Redesigning a minibinder against an HTH domain-containing protein

The binder covered a broad surface of an HTH domain-containing protein from Microbacteriaceae: an exposed strand at the amino terminus and the neighbouring helices, where hydrophobic patches lay among charged side chains. The binder, 70 residues long, paired its first strand with the target's strand and rested its other two strands and its second and third helices on the helical surface.

Target sequence: MTVQGLNVGDELGRLIAEGSISMQALAAITGIAPARLKRLLELEPGLSAAVNEFSEDEILRVSTLAGQLTWEAEIGDYERLRAIVETLTTQFELTNENIARLTRIKVEDLEAFFDDPDSVSWETKFAMAMRLYYLFHAVLNATAK

Starting binder sequence: GKEVKSINLYASLKDDIVTITVRLLDENGEVLKEIKMSSKDIENKGSKKRKYFNSALTILLLKRYLRRNQ

A model of the two together, with the target as the first chain:
Amino acid sequence: MTVQGLNVGDELGRLIAEGSISMQALAAITGIAPARLKRLLELEPGLSAAVNEFSEDEILRVSTLAGQLTWEAEIGDYERLRAIVETLTTQFELTNENIARLTRIKVEDLEAFFDDPDSVSWETKFAMAMRLYYLFHAVLNATAK
Amino acid sequence: GKEVKSINLYASLKDDIVTITVRLLDENGEVLKEIKMSSKDIENKGSKKRKYFNSALTILLLKRYLRRNQ
Repeated sequence: MTVQGLNVGDELGRLIAEGSISMQALAAITGIAPARLKRLLELEPGLSAAVNEFSEDEILRVSTLAGQLTWEAEIGDYERLRAIVETLTTQFELTNENIARLTRIKVEDLEAFFDDPDSVSWETKFAMAMRLYYLFHAVLNATAK
Repeated sequence: GKEVKSINLYASLKDDIVTITVRLLDENGEVLKEIKMSSKDIENKGSKKRKYFNSALTILLLKRYLRRNQ
């Protein structure tokens, strides 16, 4: 079993301090008012109410965002695109042919990219990345929540 | 100790299942609250926890990340 951990307040605080994101942007993304978010991330003295003041939903939204902005940012472009296609095929039951037609990519190019990404031109890779993300976003937006 | 001193996010991989755990810890490291969910939650189409993974992409990316750091 492999385990990785991070401190949510430290990691998001670091991103704010280095200028990667603002408290205001985090508040807009999470839907948590800036003052409440600041209390959650900084854990001000006497914040025993964090257990009771914040819902499970709020804690999860902030915590998973921290992982997405740090751990997931380290994944390379090829691995990320492969994960998108794998998600579309395994979870949403789209075939490679379905994906190719919906994105207007030749299925041969889609398959060649995953067999050997260096066999596909930069122009084709760029188009694939843009359109695969577009399709993925469309599928996710349509899923039940 | 009832004061929360840290909020920790853990990601783990075992038997091809990614598990996300959020722990609220006191000054002694004692767990005051724990929220746990797994990649099985996103495969369960009726699961309310599906939204916290935002997408199966998060699960697959974390799986790849965890395998690289084992």

All structures and outcomes here were computed predictions, and none was checked by experiment. Each variant carried several binder mutations and was compared with the parent, the best design up to that point. Residues belong to the binder unless assigned to the target.

1. A variant with A56L, L61F and R64M was expected to come out level with the parent if tested. In the third helix, Phe61 kept leucine's contacts with target Glu72 and Arg80 and exchanged target Ile75 for Tyr133. Met64 gave up a salt bridge to target Glu86 but packed against target Ile75 and Ala83, while loop residue Leu56 lost alanine's packing. The binder shifted, and gains apparently offset losses.

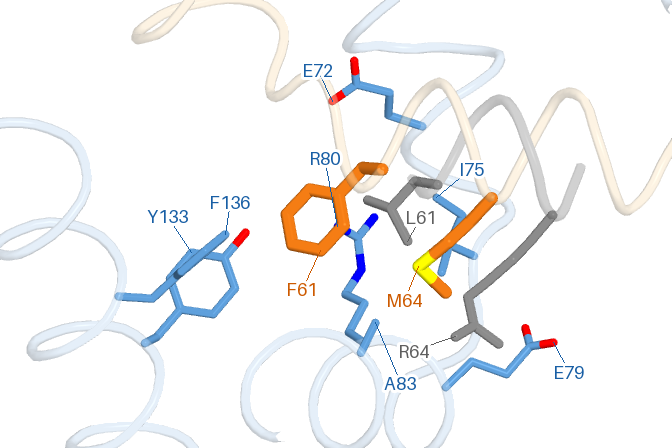
L61F and R64M near target Glu72, Ile75, Arg80 and Tyr133, with old side chains gray, new ones orange and target residues blue. The close-ups each come from a single predicted structure, whose polar contacts are dashed; the discussion ignores those that don't recur across predictions.

2. With A11V, V22I and T58S, predicted binding was essentially untouched. Val11, in the first strand, retained backbone pairing with target Gln4 and packing on target Trp71. The longer Ile22, in the second strand, reached target Leu60 as well as Ser63, and Ser58 hydrogen-bonded to target Glu72 where threonine had packed. These conservative changes largely preserved the local chemistry.

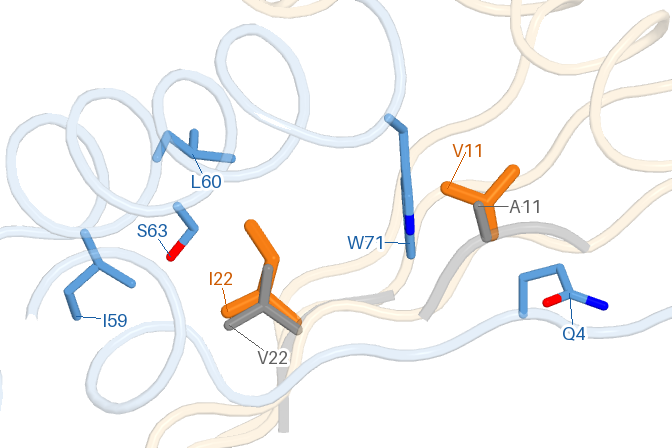
A11V and V22I with target Gln4, Leu60, Ser63 and Trp71.

3. When E3T, K5A, L60T and L61K were introduced, computed binding stayed put. Lys61 formed a salt bridge with target Glu72 but also approached the positive target Arg80, so attraction and repulsion may have cancelled. Thr60 kept leucine's contacts with target Ala83 and Glu86, losing Thr87. Near the amino terminus, Thr3 and Ala5 only grazed the target.

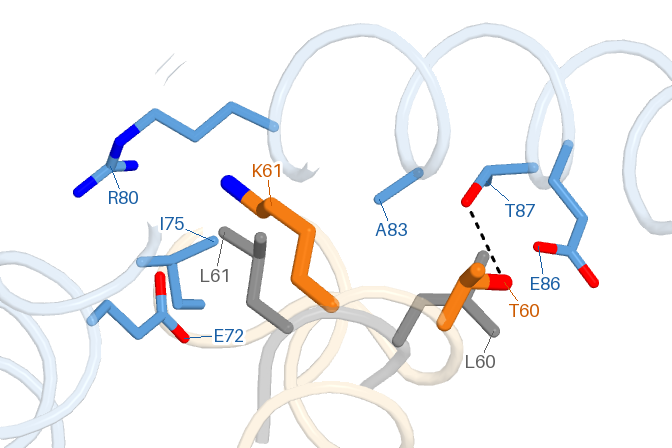
L61K and L60T beside target Glu72, Arg80, Ala83 and Glu86.

4. Engineering in A11N, L32R and L61V gave the target a looser predicted partner. Leu61 had spanned target Glu72, Ile75 and Arg80, whereas the shorter valine reached only Ile75, and neighbouring Leu62 and Tyr65 also lost packing. Asn11 kept its contacts but placed a polar amide against target Trp71; Arg32 hardly engaged the target. Either the shortening or the buried amide could have been costly.

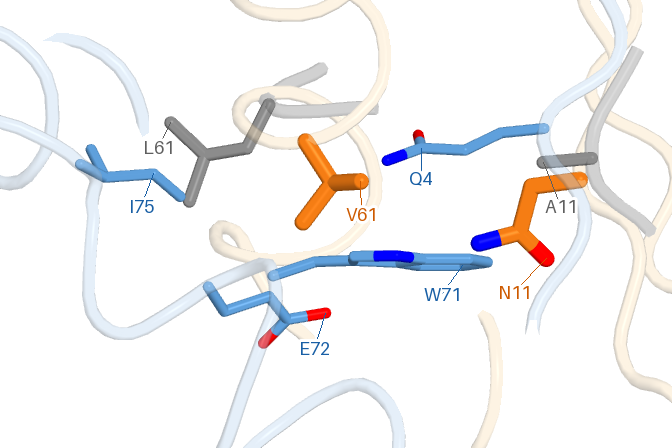
L61V and A11N near target Trp71, Glu72 and Ile75, with the old binder overlaid on the new pose.

5. The variant carrying L13M, L32I, L57E and L60M was expected to finish even with the parent. At the start of the third helix, Glu57 left target Ala83 and Ile84, stayed on Phe136 and hydrogen-bonded to target His137. Met60 now covered target Ala83, Ile84 and Phe136, perhaps standing in for the lost leucine. Met13 kept its backbone pairing, and Ile32 remained peripheral.

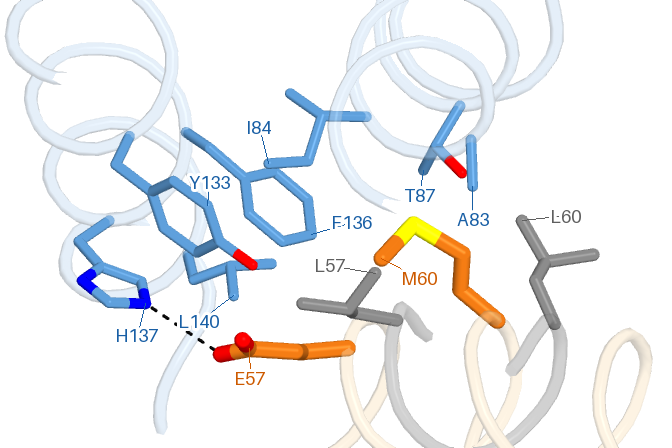
L57E and L60M among target Ala83, Ile84, Phe136 and His137.

6. With S6P, R50Y and L60N, binding was predicted to be compromised. Asn60 replaced packing on target Glu86 and Thr87 with hydrogen bonds, and Tyr50, like arginine, only brushed the target. Pro6 touched target Leu47, but proline lacks a backbone NH and may have strained the first strand, where Ile7 lost contact with target Leu43.

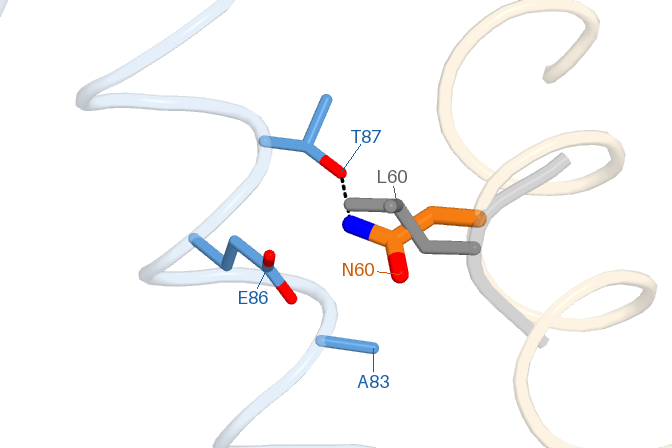
L60N with target Ala83, Glu86 and Thr87.

7. On introducing I7Y, N8V and I42L, modelled binding held steady. Tyr7 kept the backbone pairing and the packing on target Val8 and Leu40, and extended to target Ile59, Val62 and Ser63. Val8 of the binder made little contact and Leu42 no lasting contact. The site evidently had room for a ring, although Leu24, Leu60 and Leu62 each lost packing.

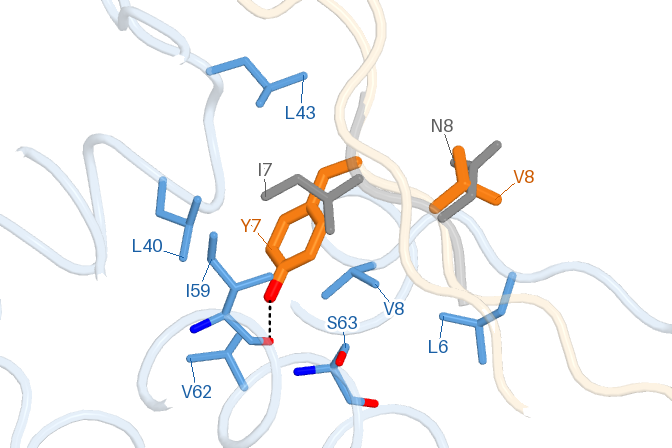
I7Y and N8V near target Val8, Leu40, Ile59 and Ser63.

8. Engineering in N8Q, K49Y, N54D and T58S gave the target a tighter predicted partner. In the second helix, Lys49 had made no stable contact; Tyr49 hydrogen-bonded to target Glu56 and packed on target Leu60, a pairing suited to its hydroxyl and ring. Lys48 gained a salt bridge to the same glutamate, and Gln8 packed on target Asn7. Asp54 and Ser58 lost contacts, so the additions probably supplied the gain, though none was isolated. This variant became the parent.

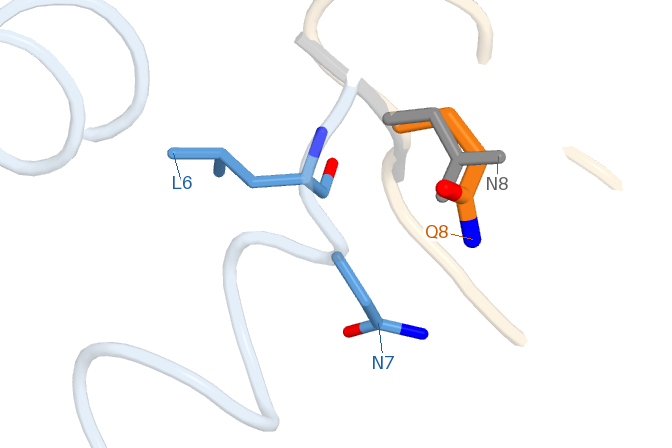
N8Q beside target Leu6 and Asn7.

9. A variant adding E3K, V22I and N69K was expected to tie with the new parent. Lys3 still packed on target Ser48 but lost glutamate's hydrogen bond. Ile22 again reached target Leu60, and Lys69, at the end of the third helix, added a salt bridge to target Glu74. Such a bridge may have been worth little in competition with water.

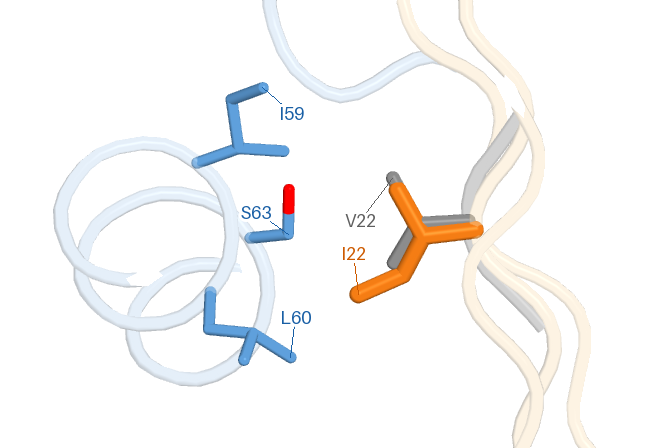
V22I with target Ile59, Leu60 and Ser63.

10. With L9Q, L60V and R68K, binding was predicted to be unaffected. Gln9 kept leucine's pairing with target Leu6 and packing on Trp71, while its amide found hydrogen bonds to target Ser63, which plausibly paid for burying a polar group. Val60 moved from target Glu86 to Ala83. Lys68 traded arginine's contacts with target Glu74 and Ile75 for a salt bridge to target Glu79.

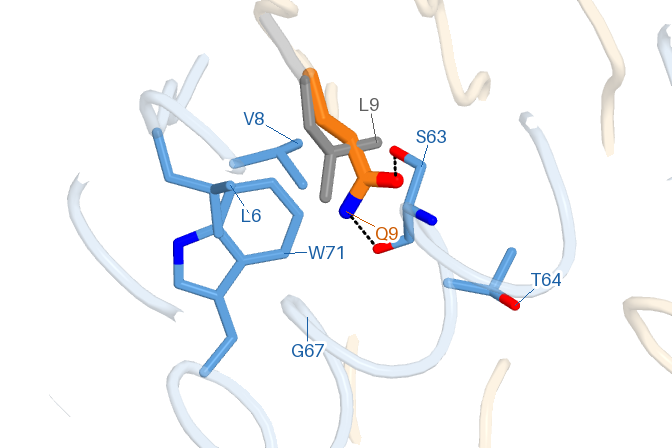
L9Q near target Leu6, Ser63 and Trp71.

11. When V4A, I7S, L62V and R68S were introduced, computed binding went down. Every side chain became smaller. Ala4 and Ser7 kept their backbone pairing but lost target Val51 and Leu40, respectively, although Ser7 hydrogen-bonded to target Ser63. Val62 left target Trp71 and scarcely reached Glu72, and Ser68 disengaged. Backbone pairing seemingly could not make up for so much lost packing.

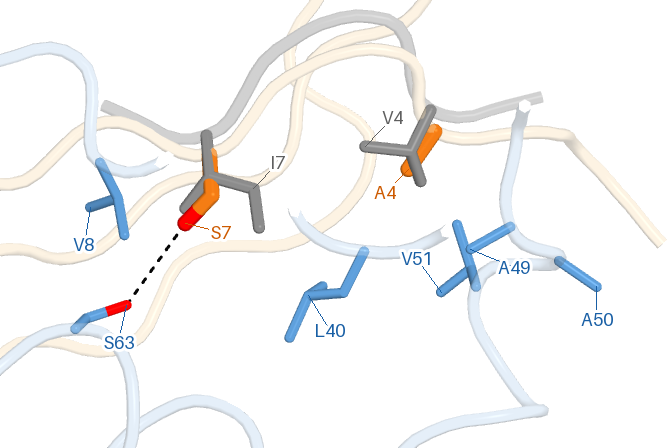
I7S and V4A with target Val8, Leu40, Val51 and Ser63.

12. Engineering in K51E, L57P and R68Q made the binder a looser partner in the prediction. In the second helix, Glu51 turned a salt bridge with target Asp57 into a meeting of like charges. Pro57 abandoned the hydrophobic patch of target Ala83, Ile84 and Phe136, and Gln68 made no lasting contact. The salt bridge from Lys48 also disappeared. Any of these losses could have contributed.

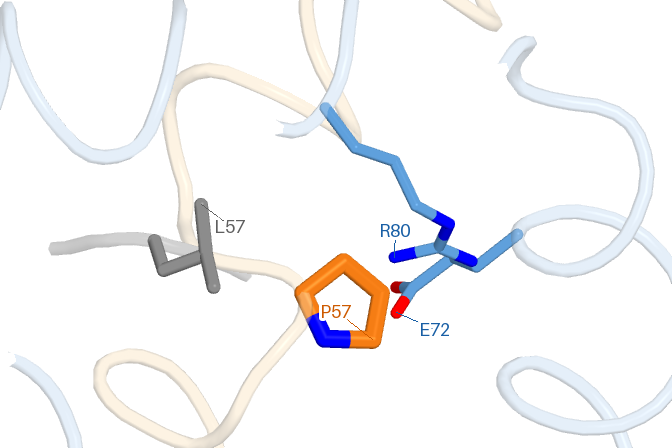
L57P near target Glu72 and Arg80, with the old binder overlaid on the new pose.

13. The variant with I7V, K33L, Y65Q and Q70T was expected to come out level with the parent. Val7 retained target Val8 and Leu40, suggesting that a smaller hydrophobic residue sufficed. Gln65 lost target Glu74 but still lay against target Gln4 and Trp71, hydrogen-bonding to the latter's backbone. Thr70 stayed on target Thr2, and Leu33 remained marginal.

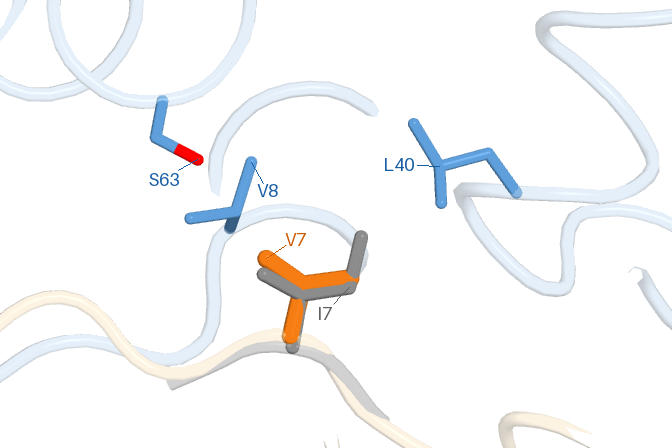
I7V beside target Val8, Leu40 and Ser63.

14. With S12Y, L61N and L66Y, predicted binding was impaired. Tyr12 added contact with target Met1, but Asn61 lost target Glu72, Ile75 and Arg80, and Tyr66 moved from target Thr2 and Gln4 to Glu79. Leu60, Leu62 and Tyr65 lost packing too, suggesting that the third helix had been unseated. As in variant 4, a short residue at position 61 accompanied a decline.

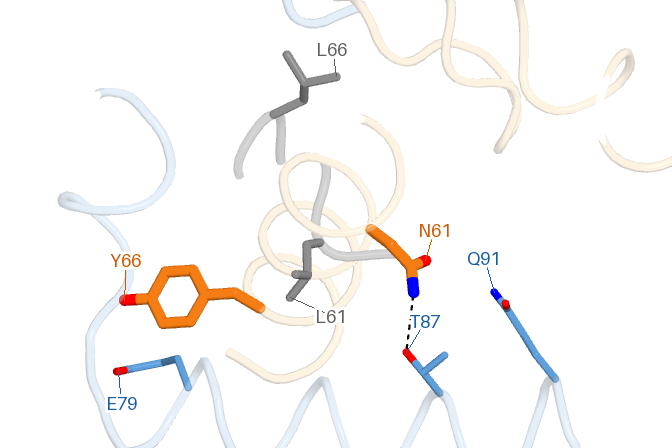
L61N and L66Y near target Glu79, Thr87 and Gln91, with the old binder overlaid on the new pose.

15. On introducing V4T, L24N, Y65H and Q70N, modelled binding fell. Thr4 lost its packing on target Val51, and Asn24, in the second strand, only grazed target Ile59, which leucine had covered. His65 and Asn70 gained hydrogen bonds to the target's strand, while Leu66 lost target Gln4. The new polar contacts apparently did not repay the loss of hydrophobic ones.

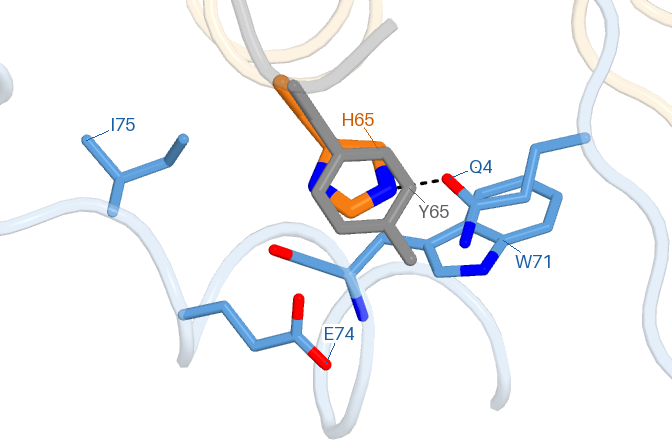
Y65H with target Gln4, Trp71, Glu74 and Ile75.

16. Engineering in A11Y, L62K and L66N left the target with a looser predicted partner. Tyr11 kept alanine's contacts, but Lys62 left target Trp71 and Glu72 for Ile75, and Asn66 lost the target's strand. The whole binder shifted, breaking the salt bridge from Lys48. Crowding by tyrosine or removal of the two helical leucines could have been responsible.

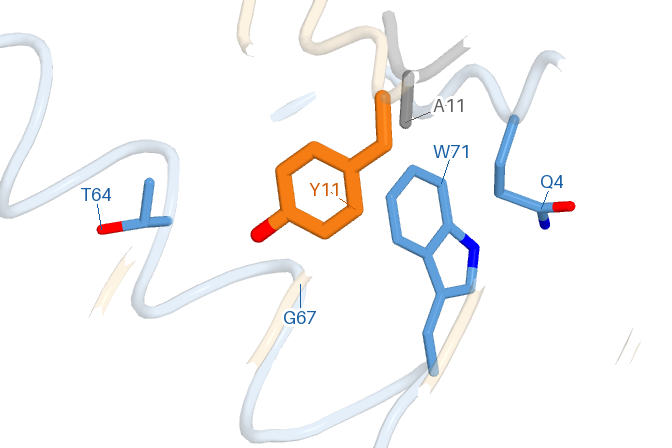
A11Y near target Gln4, Thr64, Gly67 and Trp71.

17. A variant with A11V, A56G and L60N was expected to come out ahead of the parent. Val11 kept alanine's contacts, Gly56 gave up target Gln91, and Asn60 added a hydrogen bond to target Thr87. Glu43 and Arg50 now engaged target Gln91, and Asp54 hydrogen-bonded to target Gln68. Glycine may have let the loop settle differently, but no mutation could take sole credit: A11V had appeared in a neutral variant and L60N in a poorer one. This variant became the parent.

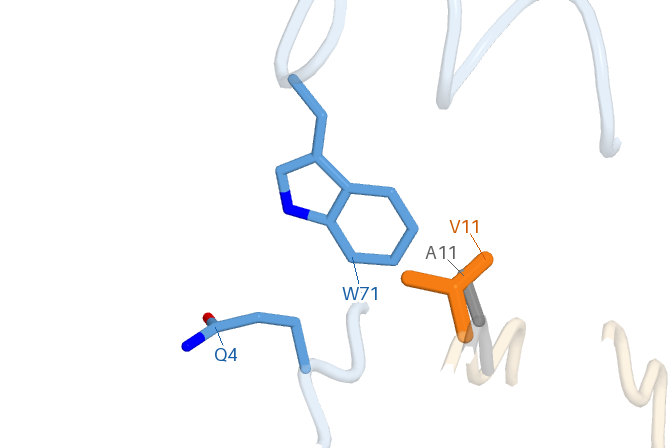
A11V beside target Gln4 and Trp71.

18. With V22I, D54P, L57E and Y65K, binding was predicted to be severely compromised. Pro54 lost the loop's contacts with target Gln68, Phe136 and Leu140. Glu57 put a charge against target Ile84 and Phe136, without the Met60 that had accompanied it in variant 5. Lys65 bridged to target Glu74 but left Gln4, and the contacts of Glu43 and Arg50 with target Gln91 vanished. Ile22, tolerated twice before, was the least likely cause.

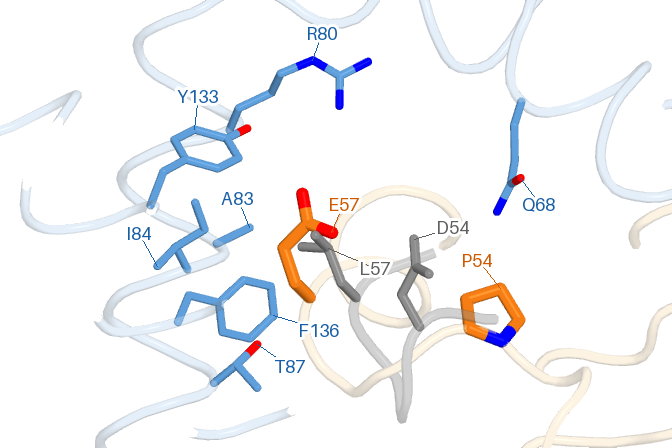
L57E and D54P among target Gln68, Ile84, Thr87 and Phe136.

19. When L9I, I17S and S55G were introduced, computed binding stayed put. Ile9 preserved leucine's contacts and added target Val8 and Ser63, whereas loop residue Gly55 lost serine's packing on target Phe92. Position 17 had no stable target contact in either form. The small changes appeared to balance.

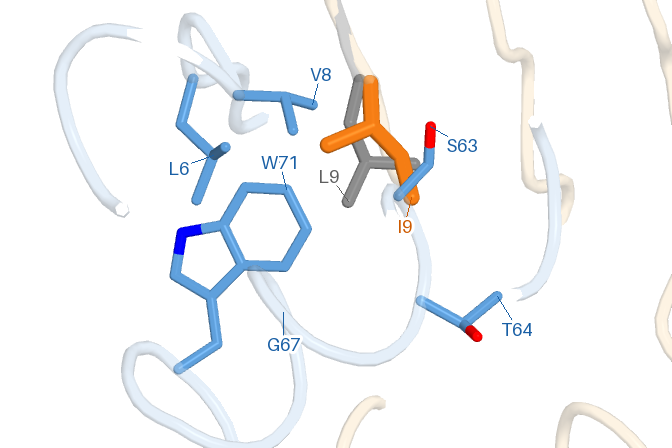
L9I near target Leu6, Val8, Ser63 and Trp71.

The best design was variant 17, which carried N8Q, A11V, K49Y, N54D, A56G, T58S and L60N. Its predicted binding was far better than that of the starting design, and its interface was modelled with confidence.

Final binder sequence: GKEVKSIQLYVSLKDDIVTITVRLLDENGEVLKEIKMSSKDIENKGSKYRKYFDSGLSINLLKRYLRRNQ

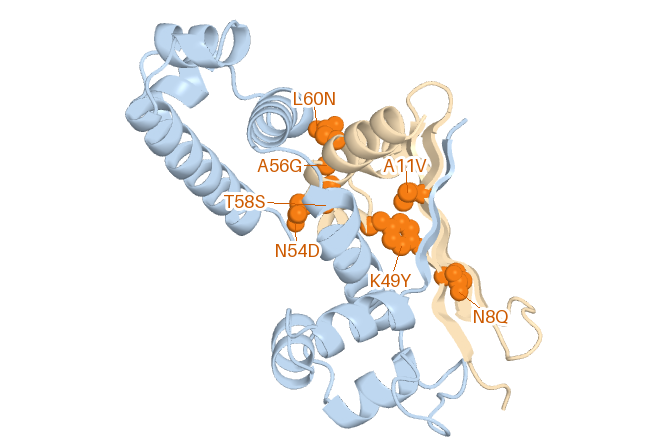
The final complex, with the target pale blue, the binder pale orange and side chains that differ from the start shown as orange spheres.

The predictions favored a binder that paired its first strand with target Thr2, Gln4, Leu6 and Val8 and backed that pairing with side-chain packing. They favored hydrophobic residues at position 7, against target Val8 and Leu40, and at positions 4 and 24, against target Val51 and Ile59. Alanine or valine suited position 11 beside target Trp71. In the third helix, the preferred arrangement had Leu57 on target Ala83, Ile84 and Phe136, a long side chain at 61, Leu62 and Tyr65 around target Trp71, Leu66 on the target's strand, and arginine or lysine at 68.

Around this core, the best models placed Lys48 and Lys51 opposite target Glu56 and Asp57, Tyr49 on target Leu60, and hydrogen-bonding residues at 50, 54, 58 and 60. Because mutations always came in groups, these preferences remained inferences. The predictions disfavored variants that shortened the main packing residues, placed an acid opposite target Asp57, or introduced proline at 6, 54 or 57, and an added hydrogen bond or salt bridge was no assurance of better predicted binding.